# Fitting a minibinder to the UPF0178 protein Bcep1808_1605

The binder covers a mostly helical surface of Bcep1808_1605, a UPF0178 protein from Burkholderia vietnamiensis, where nonpolar side chains lie among arginines, aspartates and loop backbone. All structures and outcomes here are computed predictions, untested by experiment.

Target sequence: MQIFVDADACPAVIKDMLFRVARRTGICVTLVANQFLRTPPSPHIKALQVPAGFDEADARIVELAQPGDLVVTADIPLAAALLDKGAHPLDPRGNWFSRENIDERLSTRAMMEQLRSAGIDTGGPAPFSARDANAFASQLDRFVARHGKP

Starting binder, 78 residues: MKFKLSGEELEDDDEEAVIGLMKYFFDDALEQDYEDEEELKKDLYEFYDAFAKVSPRIKELAKEKVKEVIEEWKKRKQ

Backbone model:
């Protein structure tokens, strides 16, 4: 089992948690982005830079992910593709994507976009909080303890 | 409450959520395989600096965690 990170939208504190898991457990963590990413020196931490372009990072993550892998992303279409491969998509706020919730998450996003387009102030996404980081940490530890078995 | 961790500013009004996150990082440090005490202290002092300014209660908890982790690490290296 290994971990892939959609690093363009991942908070730095979440990346640090993942780096510490890699150091502690030897589980490989690969950050995928269209820009250069600095990473701590470790045989278990890799940065993979892809060409700039629409969905280049997403396509590469789908290509590399294997059944049972953890993938950190907030991208709902990417998460849907990863579920089809038997990978486990987790967003940076500690919420799992599942086949059961993927449609709801897409519908909620579409509704918020429509409200904003109509000039209704939705307040935007909630700021990333200590509660979000703590929730992610809890789910990450749980998953790592199980070795990511489906 | 605002604080900076891993170079990122975080905010939460829930003191227990901040304490939970602090405990996560100190517990992780205890499980890491540090080469020497100075490497360990570098991480622990970074965590202390991030959390100690949040509240007097969190400052005291962070002090206790620094001592606890150092003592346990030394015990394991004997």
């Amino acid at each position: 089992m290994q971990i892939f990170v959609d690093a363009d939208a991942c908070p730095a504190v979440i990346k640090d948690m993942l780096f510490r898991v890699a150091r502690r457990t030897g589980i490989c963590v690969t950050l995928v982005a269209n820009q250069f990413l600095r990473t701590p020196p470790s045989p278990h931490i890799k940065a993979l830079q892809v060409p700039a372009g629409f969905d280049e990072a997403d396509a590469r993550i789908v290509e590399l992910a294997q059944p049972g892998d953890l993938v950190v992303t907030a991208d709902i279409p990417l998460a849907a593709a990863l579920l089809d491969k038997g990978a486990h998509p987790l967003d940076p706020r500690g919420n799992w994507f599942s086949r059961e919730n993927i449609d709801e998450r897409l519908s909620t996003r579409a509704m918020m976009e429509q409200l904003r387009s109509a000039g209704i102030d939705t307040g935007g996404p909630a700021p990333f909080s200590a509660r979000d980081a703590n929730a992610f940490a809890s789910q990450l530890d749980r998953f790592v303890a199980r070795h990511g078995k489906p | 409450m605002k604080f900076k961790l891993s170079g990122e500013e975080l905010e939460d009004d829930d003191e227990e959520a901040v304490i939970g996150l602090m405990k996560y990082f100190f517990d992780d440090a205890l499980e890491q395989d540090y080469e020497d005490e100075e490497e360990l202290k570098k991480d622990l002092y970074e965590f202390y600096d991030a959390f100690a300014k949040v509240s007097p209660r969190i400052k005291e908890l962070a002090k206790e965690k620094v001592k606890e982790v150092i003592e346990e690490w030394k015990k394991r290296k004997q």

The binder meets this surface with two strands, two helices and their loops. Every change is made to the binder, and each round starts from, and is compared with, the best design so far.

## Round 1

Hypothetically, would changing Ser6 to His and Glu31 to Tyr make binding worse or better?

Prediction: Better, and both changes carry forward. In its loop, His6 keeps serine's hydrogen bond to target Asp16 and leans on target Ala12 instead of Val13. Tyr31, in the first helix, rests against target Arg24 as glutamate did. Neither change can be credited alone.

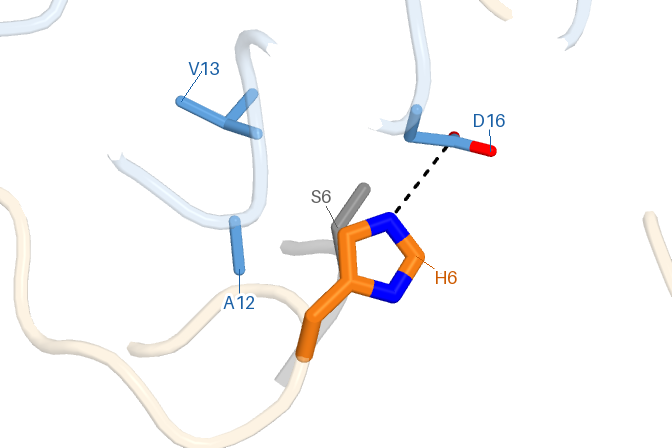
Ser6 to His, with the old side chain gray, the new one orange, and target Ala12, Val13 and Asp16 blue. Throughout, dashed lines are the polar contacts of just the one model drawn; a bond that most other predictions lack is treated as absent in the text.

## Round 2

How do Tyr24 to Glu, Gln32 to Glu and Tyr34 to Asp affect recognition of the target?

Prediction: Recognition suffers greatly, and no reliable binding arrangement emerges. Beforehand, the first helix's Tyr24 covers target Met17 and Ala137, Gln32 hydrogen-bonds to target Arg23 and the Arg20 backbone, and loop residue Tyr34 grazes target Arg20. Putting charge against nonpolar side chains may be costly.

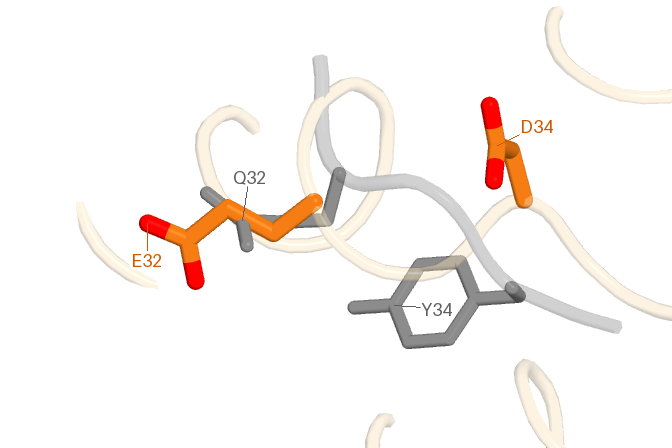
Gln32 to Glu and Tyr34 to Asp, with the old binder overlaid on the new pose.

## Round 3

What do Leu5 to Val and Asp28 to Tyr do to binding?

Prediction: They erode it severely, leaving the binder's placement uncertain. Valine shortens the first-strand side chain touching target Val13, while tyrosine removes the first-helix charge paired with target Arg20 and Arg24. Either loss could matter.

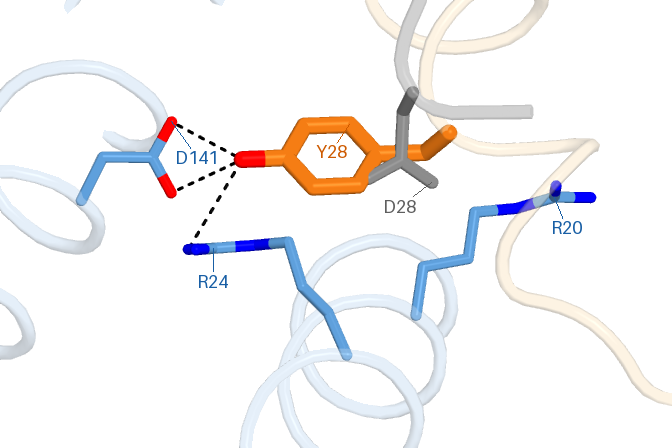
Asp28 to Tyr, with target Arg20, Arg24 and Asp141.

## Round 4

Is Glu11 to Phe with Tyr31 to Asn affinity-enhancing, affinity-reducing or affinity-neutral?

Prediction: Affinity-reducing. On the second strand, Phe11 adds packing against target Pro127 and Ser129, but its binder neighbours Leu10 and Asp12 lose packing along target Phe128 to Ala130, possibly outweighing the gain. Asn31 still meets target Arg24.

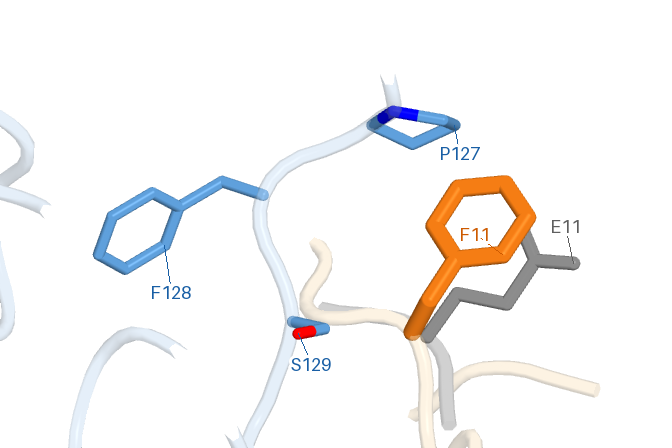
Glu11 to Phe, with target Pro127, Phe128 and Ser129.

## Round 5

Would Asp13 to Glu and Phe25 to His make this a worse binder or a better one?

Prediction: Far worse. Binder loop position 13 loses its salt bridge to target Arg131. In the first helix, Phe25 lies against target Val13, Met17 and Arg20, whereas histidine only brushes the surface. A smaller, more polar ring probably suits this greasy patch poorly.

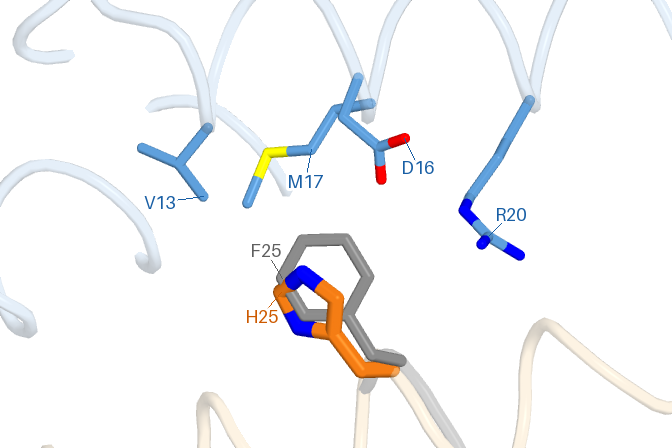
Phe25 to His, with target Val13, Asp16, Met17 and Arg20.

## Round 6

What happens to recognition with Ala17 to Asn and Phe47 to Gln?

Prediction: Recognition suffers. Asn17, in the first helix, adds contact with target Ala130 and Arg131. In the second helix, however, Gln47 scarcely reaches target Arg20, where phenylalanine packs. Aromatic rings sit well against arginine, so that loss may dominate.

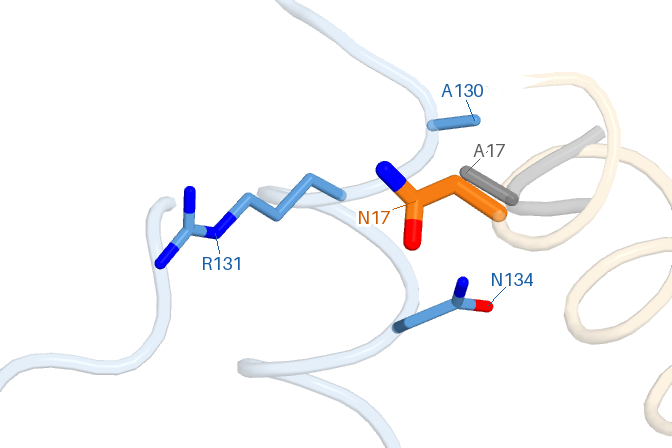
Ala17 to Asn, with target Ala130, Arg131 and Asn134.

## Round 7

Briefly, how do His6 to Glu, Asp12 to Gly and Gly20 to Ala alter binding?

Prediction: They erode it sharply, and the complex cannot be modelled with confidence. Glu6 may repel target Asp16, histidine's hydrogen-bond partner. Gly12 cannot keep the salt bridge to target Arg131 and may loosen the second strand. Ala20 adds bulk where the first helix skims target Asn134.

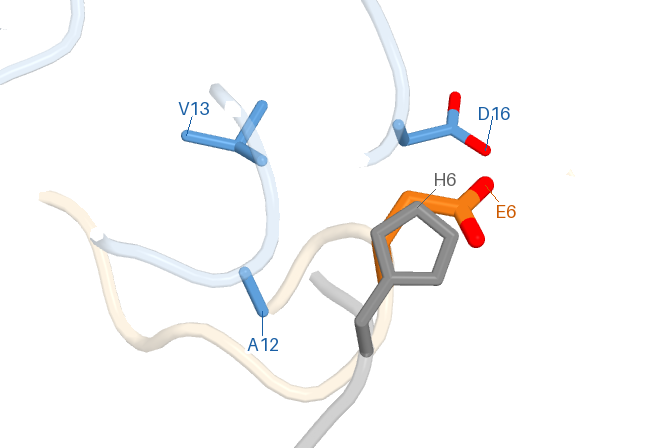
His6 to Glu, with target Ala12, Val13 and Asp16.

## Round 8

Do Glu11 to Asn, Asp12 to Leu and Asp43 to Tyr enhance affinity, reduce it or leave it alone?

Prediction: They greatly reduce it, with no dependable placement of the binder. Two acids that form salt bridges disappear: Asp12, paired with target Arg131, and the second helix's Asp43, paired with target Arg20. Losing both is a plausible cause.

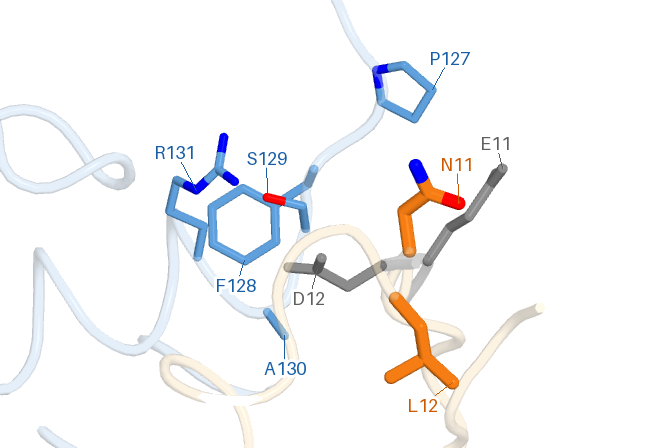
Glu11 to Asn and Asp12 to Leu, with target Pro127 through Arg131.

## Round 9

Would binding be worse or better after Glu8 to Gln and Phe47 to Leu?

Prediction: Worse. On the second strand, Gln8 keeps glutamate's contacts and adds target Val13. Leu47 hardly reaches target Arg20, which also loses its salt bridge to binder Asp43. The looser hold on this arginine seems the likelier cause.

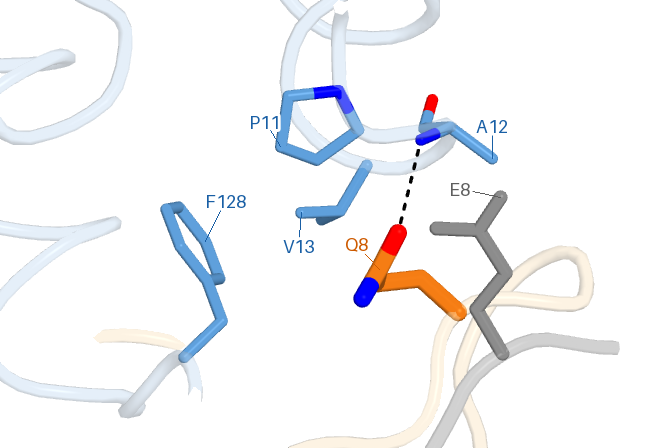
Glu8 to Gln, with target Pro11, Ala12, Val13 and Phe128.

## Round 10

How well is the target recognised after Leu10 to Met and Phe47 to Tyr?

Prediction: Less well. Second-strand Met10 keeps leucine's contact with target Phe128 and adds Val13 and Ser129. Tyr47 trades packing against target Arg20 for a hydrogen bond to target Asp16, while binder His6 loses its own bond there. The new hydroxyl may compete for that partner.

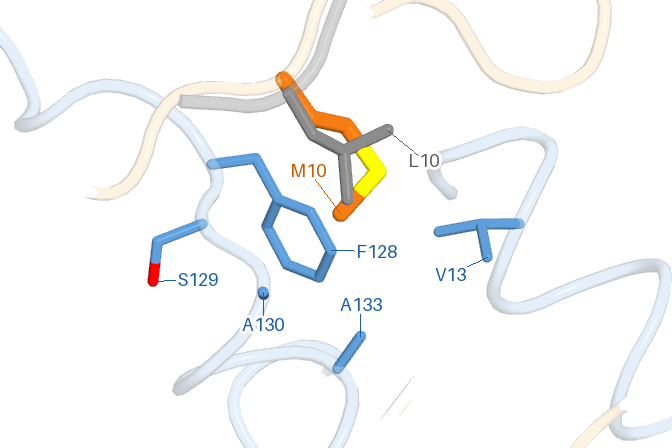
Leu10 to Met, with target Val13, Phe128 and Ser129.

## Round 11

In short, what do Asp13 to Gln and Asp43 to Glu do to binding?

Prediction: They erode it greatly. Glu43 preserves the salt bridge to target Arg20, but neutral Gln13 loses the one to target Arg131, and binder Glu11 loses its backbone bond to target Phe128. Together with round 5, this suggests that both the length and charge of binder Asp13 matter.

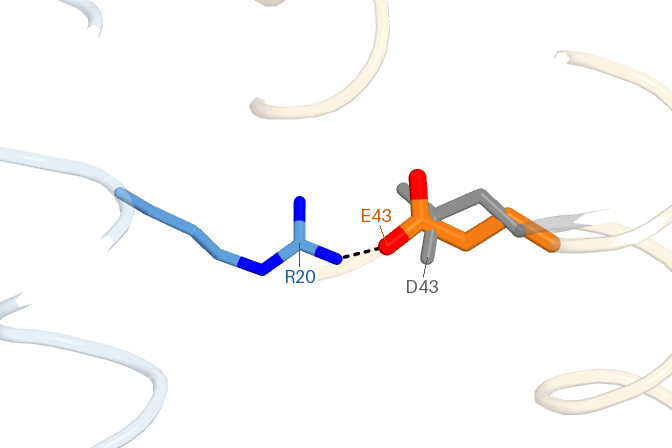
Asp43 to Glu, with target Arg20.

## Round 12

Which describes Leu10 to Tyr with Phe47 to Asp: affinity-enhancing, affinity-reducing or affinity-neutral?

Prediction: Strongly affinity-reducing, and no trustworthy arrangement is found. Tyrosine may crowd leucine's place beside target Phe128. Aspartate offers target Arg20 an opposite charge but removes the ring that lies against it.

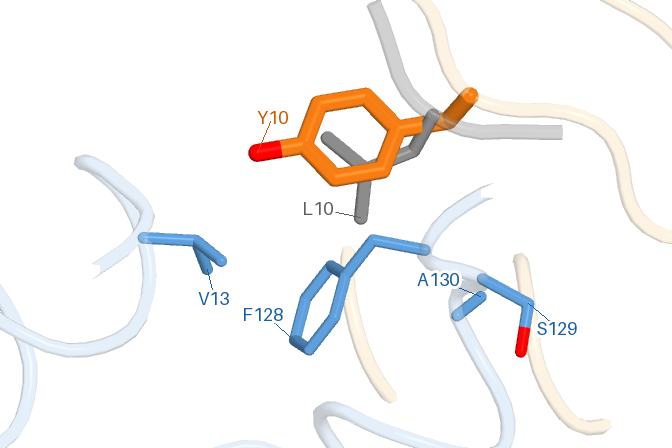
Leu10 to Tyr, with target Val13, Phe128, Ser129 and Ala130.

## Round 13

Hypothetically, would Leu10 to Phe and Tyr31 to Glu leave binding worse or better?

Prediction: Worse. Phe10 reaches target Val13 and Ser129 as well as Phe128, but binder Glu11 loses its backbone bond to that last residue, perhaps because the ring shifts the strand. Glu31 keeps the contact with target Arg24. The contacts do not settle the cause.

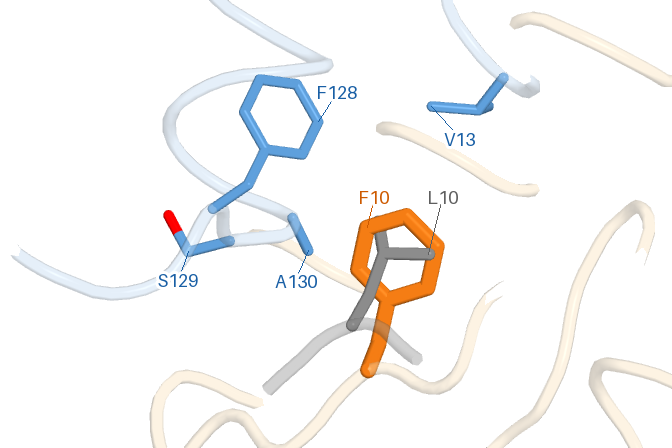
Leu10 to Phe, with target Val13, Phe128, Ser129 and Ala130.

## Round 14

What effect do Glu8 to Val and Asp12 to Trp have on recognition?

Prediction: Recognition suffers badly. Val8 gives up glutamate's contact with target Pro11 and its hydrogen bond to the target Ala12 backbone, which a nonpolar side chain cannot make. Trp12 merely grazes target Ala130, losing aspartate's bonds to target Arg131. Both polar losses may contribute.

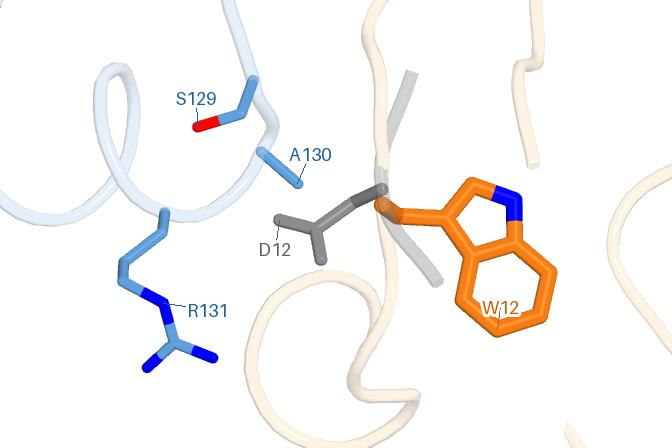
Asp12 to Trp, with target Ser129, Ala130 and Arg131.

## Round 15

Put briefly, how do Leu5 to Tyr and Asp12 to Trp change binding?

Prediction: They erode it. Tyr5 keeps contact with target Val13 and adds a hydrogen bond to target Asp16. Trp12 lies along target Phe128 to Ala130, without the Arg131 salt bridge. Binder His6 and Leu10 lose packing, suggesting that the large rings displace their neighbours.

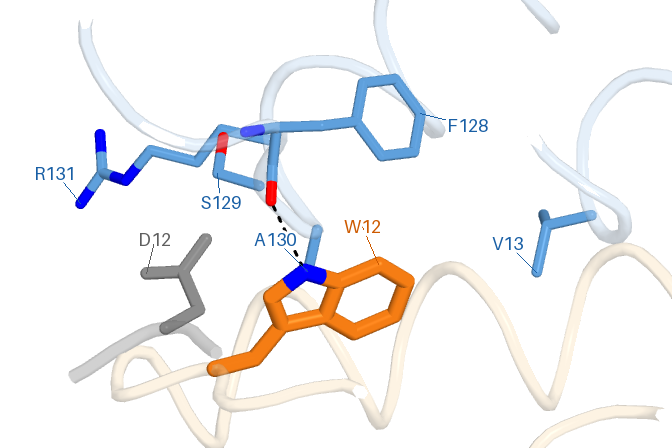
Asp12 to Trp, with target Val13 and Phe128 through Arg131.

## Round 16

Is His6 to Ser with Glu8 to Gln affinity-enhancing, affinity-reducing or affinity-neutral?

Prediction: Affinity-enhancing, and both changes carry forward. The restored Ser6 keeps the hydrogen bond to target Asp16, Gln8 keeps the one to the target Ala12 backbone, and both gain contact with target Val13. Covering that valine better may help. Gln8 also appears in round 9, which points further to Leu47 as the problem there.

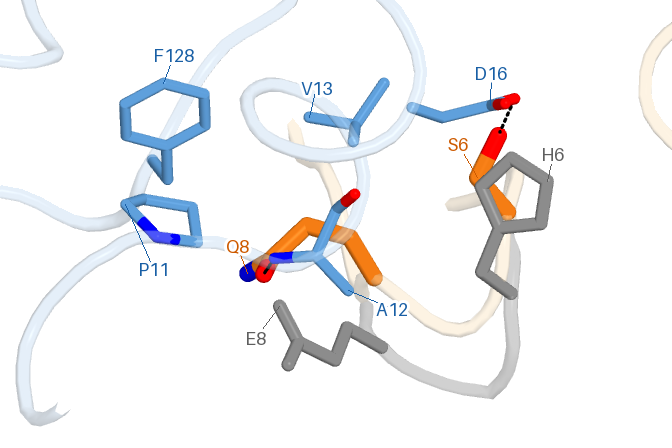
Glu8 to Gln and His6 to Ser, with target Pro11, Ala12, Val13 and Asp16.

## Round 17

Would Asp12 to Ser, Tyr31 to Glu and Asp43 to Glu make binding worse or better?

Prediction: Better, and all three are kept. Ser12 stays against target Ala130 but gives up the salt bridge to target Arg131. Glu31 only brushes target Arg24, and Glu43 retains the pairing with target Arg20. Elsewhere, binder Phe3 gains contact with target Ala130, while Gln8 hydrogen-bonds to the backbone of target Val13 and Leu10 packs against that valine. Small serine may let the strands resettle, though no single change is isolated.

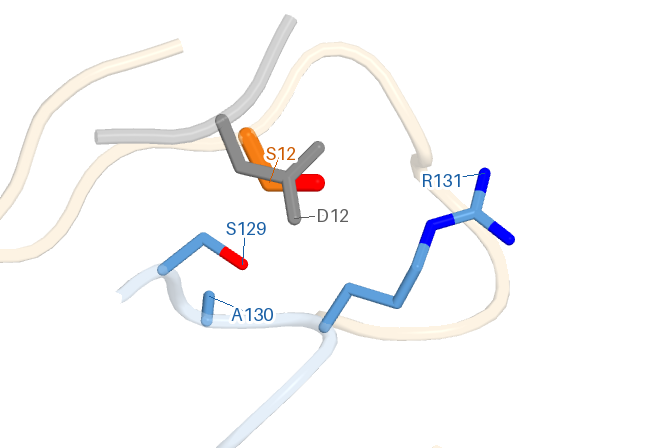
Asp12 to Ser, with target Ser129, Ala130 and Arg131.

## What this target wants

The best design overall comes from round 17 and is predicted to be far better than the start, with a confidently modelled interface. Its net changes are Glu8 to Gln, Asp12 to Ser and Asp43 to Glu.

Final binder: MKFKLSGQELESDDEEAVIGLMKYFFDDALEQDYEDEEELKKELYEFYDAFAKVSPRIKELAKEKVKEVIEEWKKRKQ

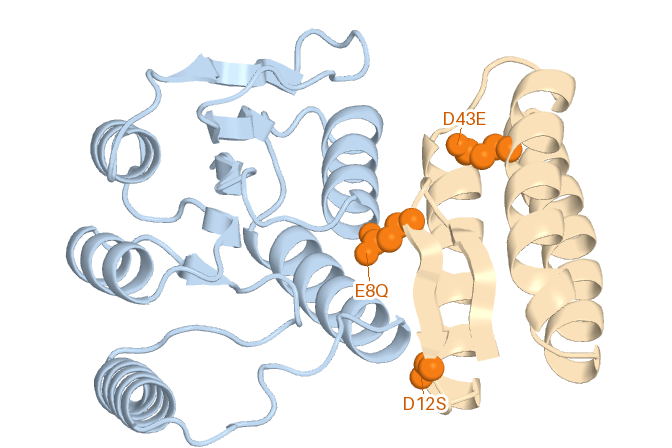
The final complex, with the target pale blue, the binder pale orange and side chains that differ from the start as orange spheres.

The predictions favor nonpolar cover for the target's greasy residues: binder Leu5, Leu10 and Phe25 around target Val13, Leu10 against target Phe128, and Tyr24 and Phe25 over target Met17. They also favor surrounding target Arg20 with both rings and acids, here binder Phe25, Phe47, Asp28 and Glu43, while binder Asp14 pairs with target Arg131.

Around the strands, modest polar side chains fare best: Ser6 bonding to target Asp16, Gln8 bonding to the target backbone, and Ser12 beside target Ala130, where the original salt bridge appears dispensable.

Because changes always come in groups, the warnings are inferences. The predictions disfavor replacing binder Phe47, enlarging Leu10, making Tyr24 or Phe25 more polar, removing the acid at binder position 28 or 43, and putting glycine or a bulky nonpolar residue at binder position 12. They also favor keeping binder Asp13, although it makes no steady target contact in the final model. A larger side chain that adds contacts is not enough by itself, since here such gains often come with losses nearby.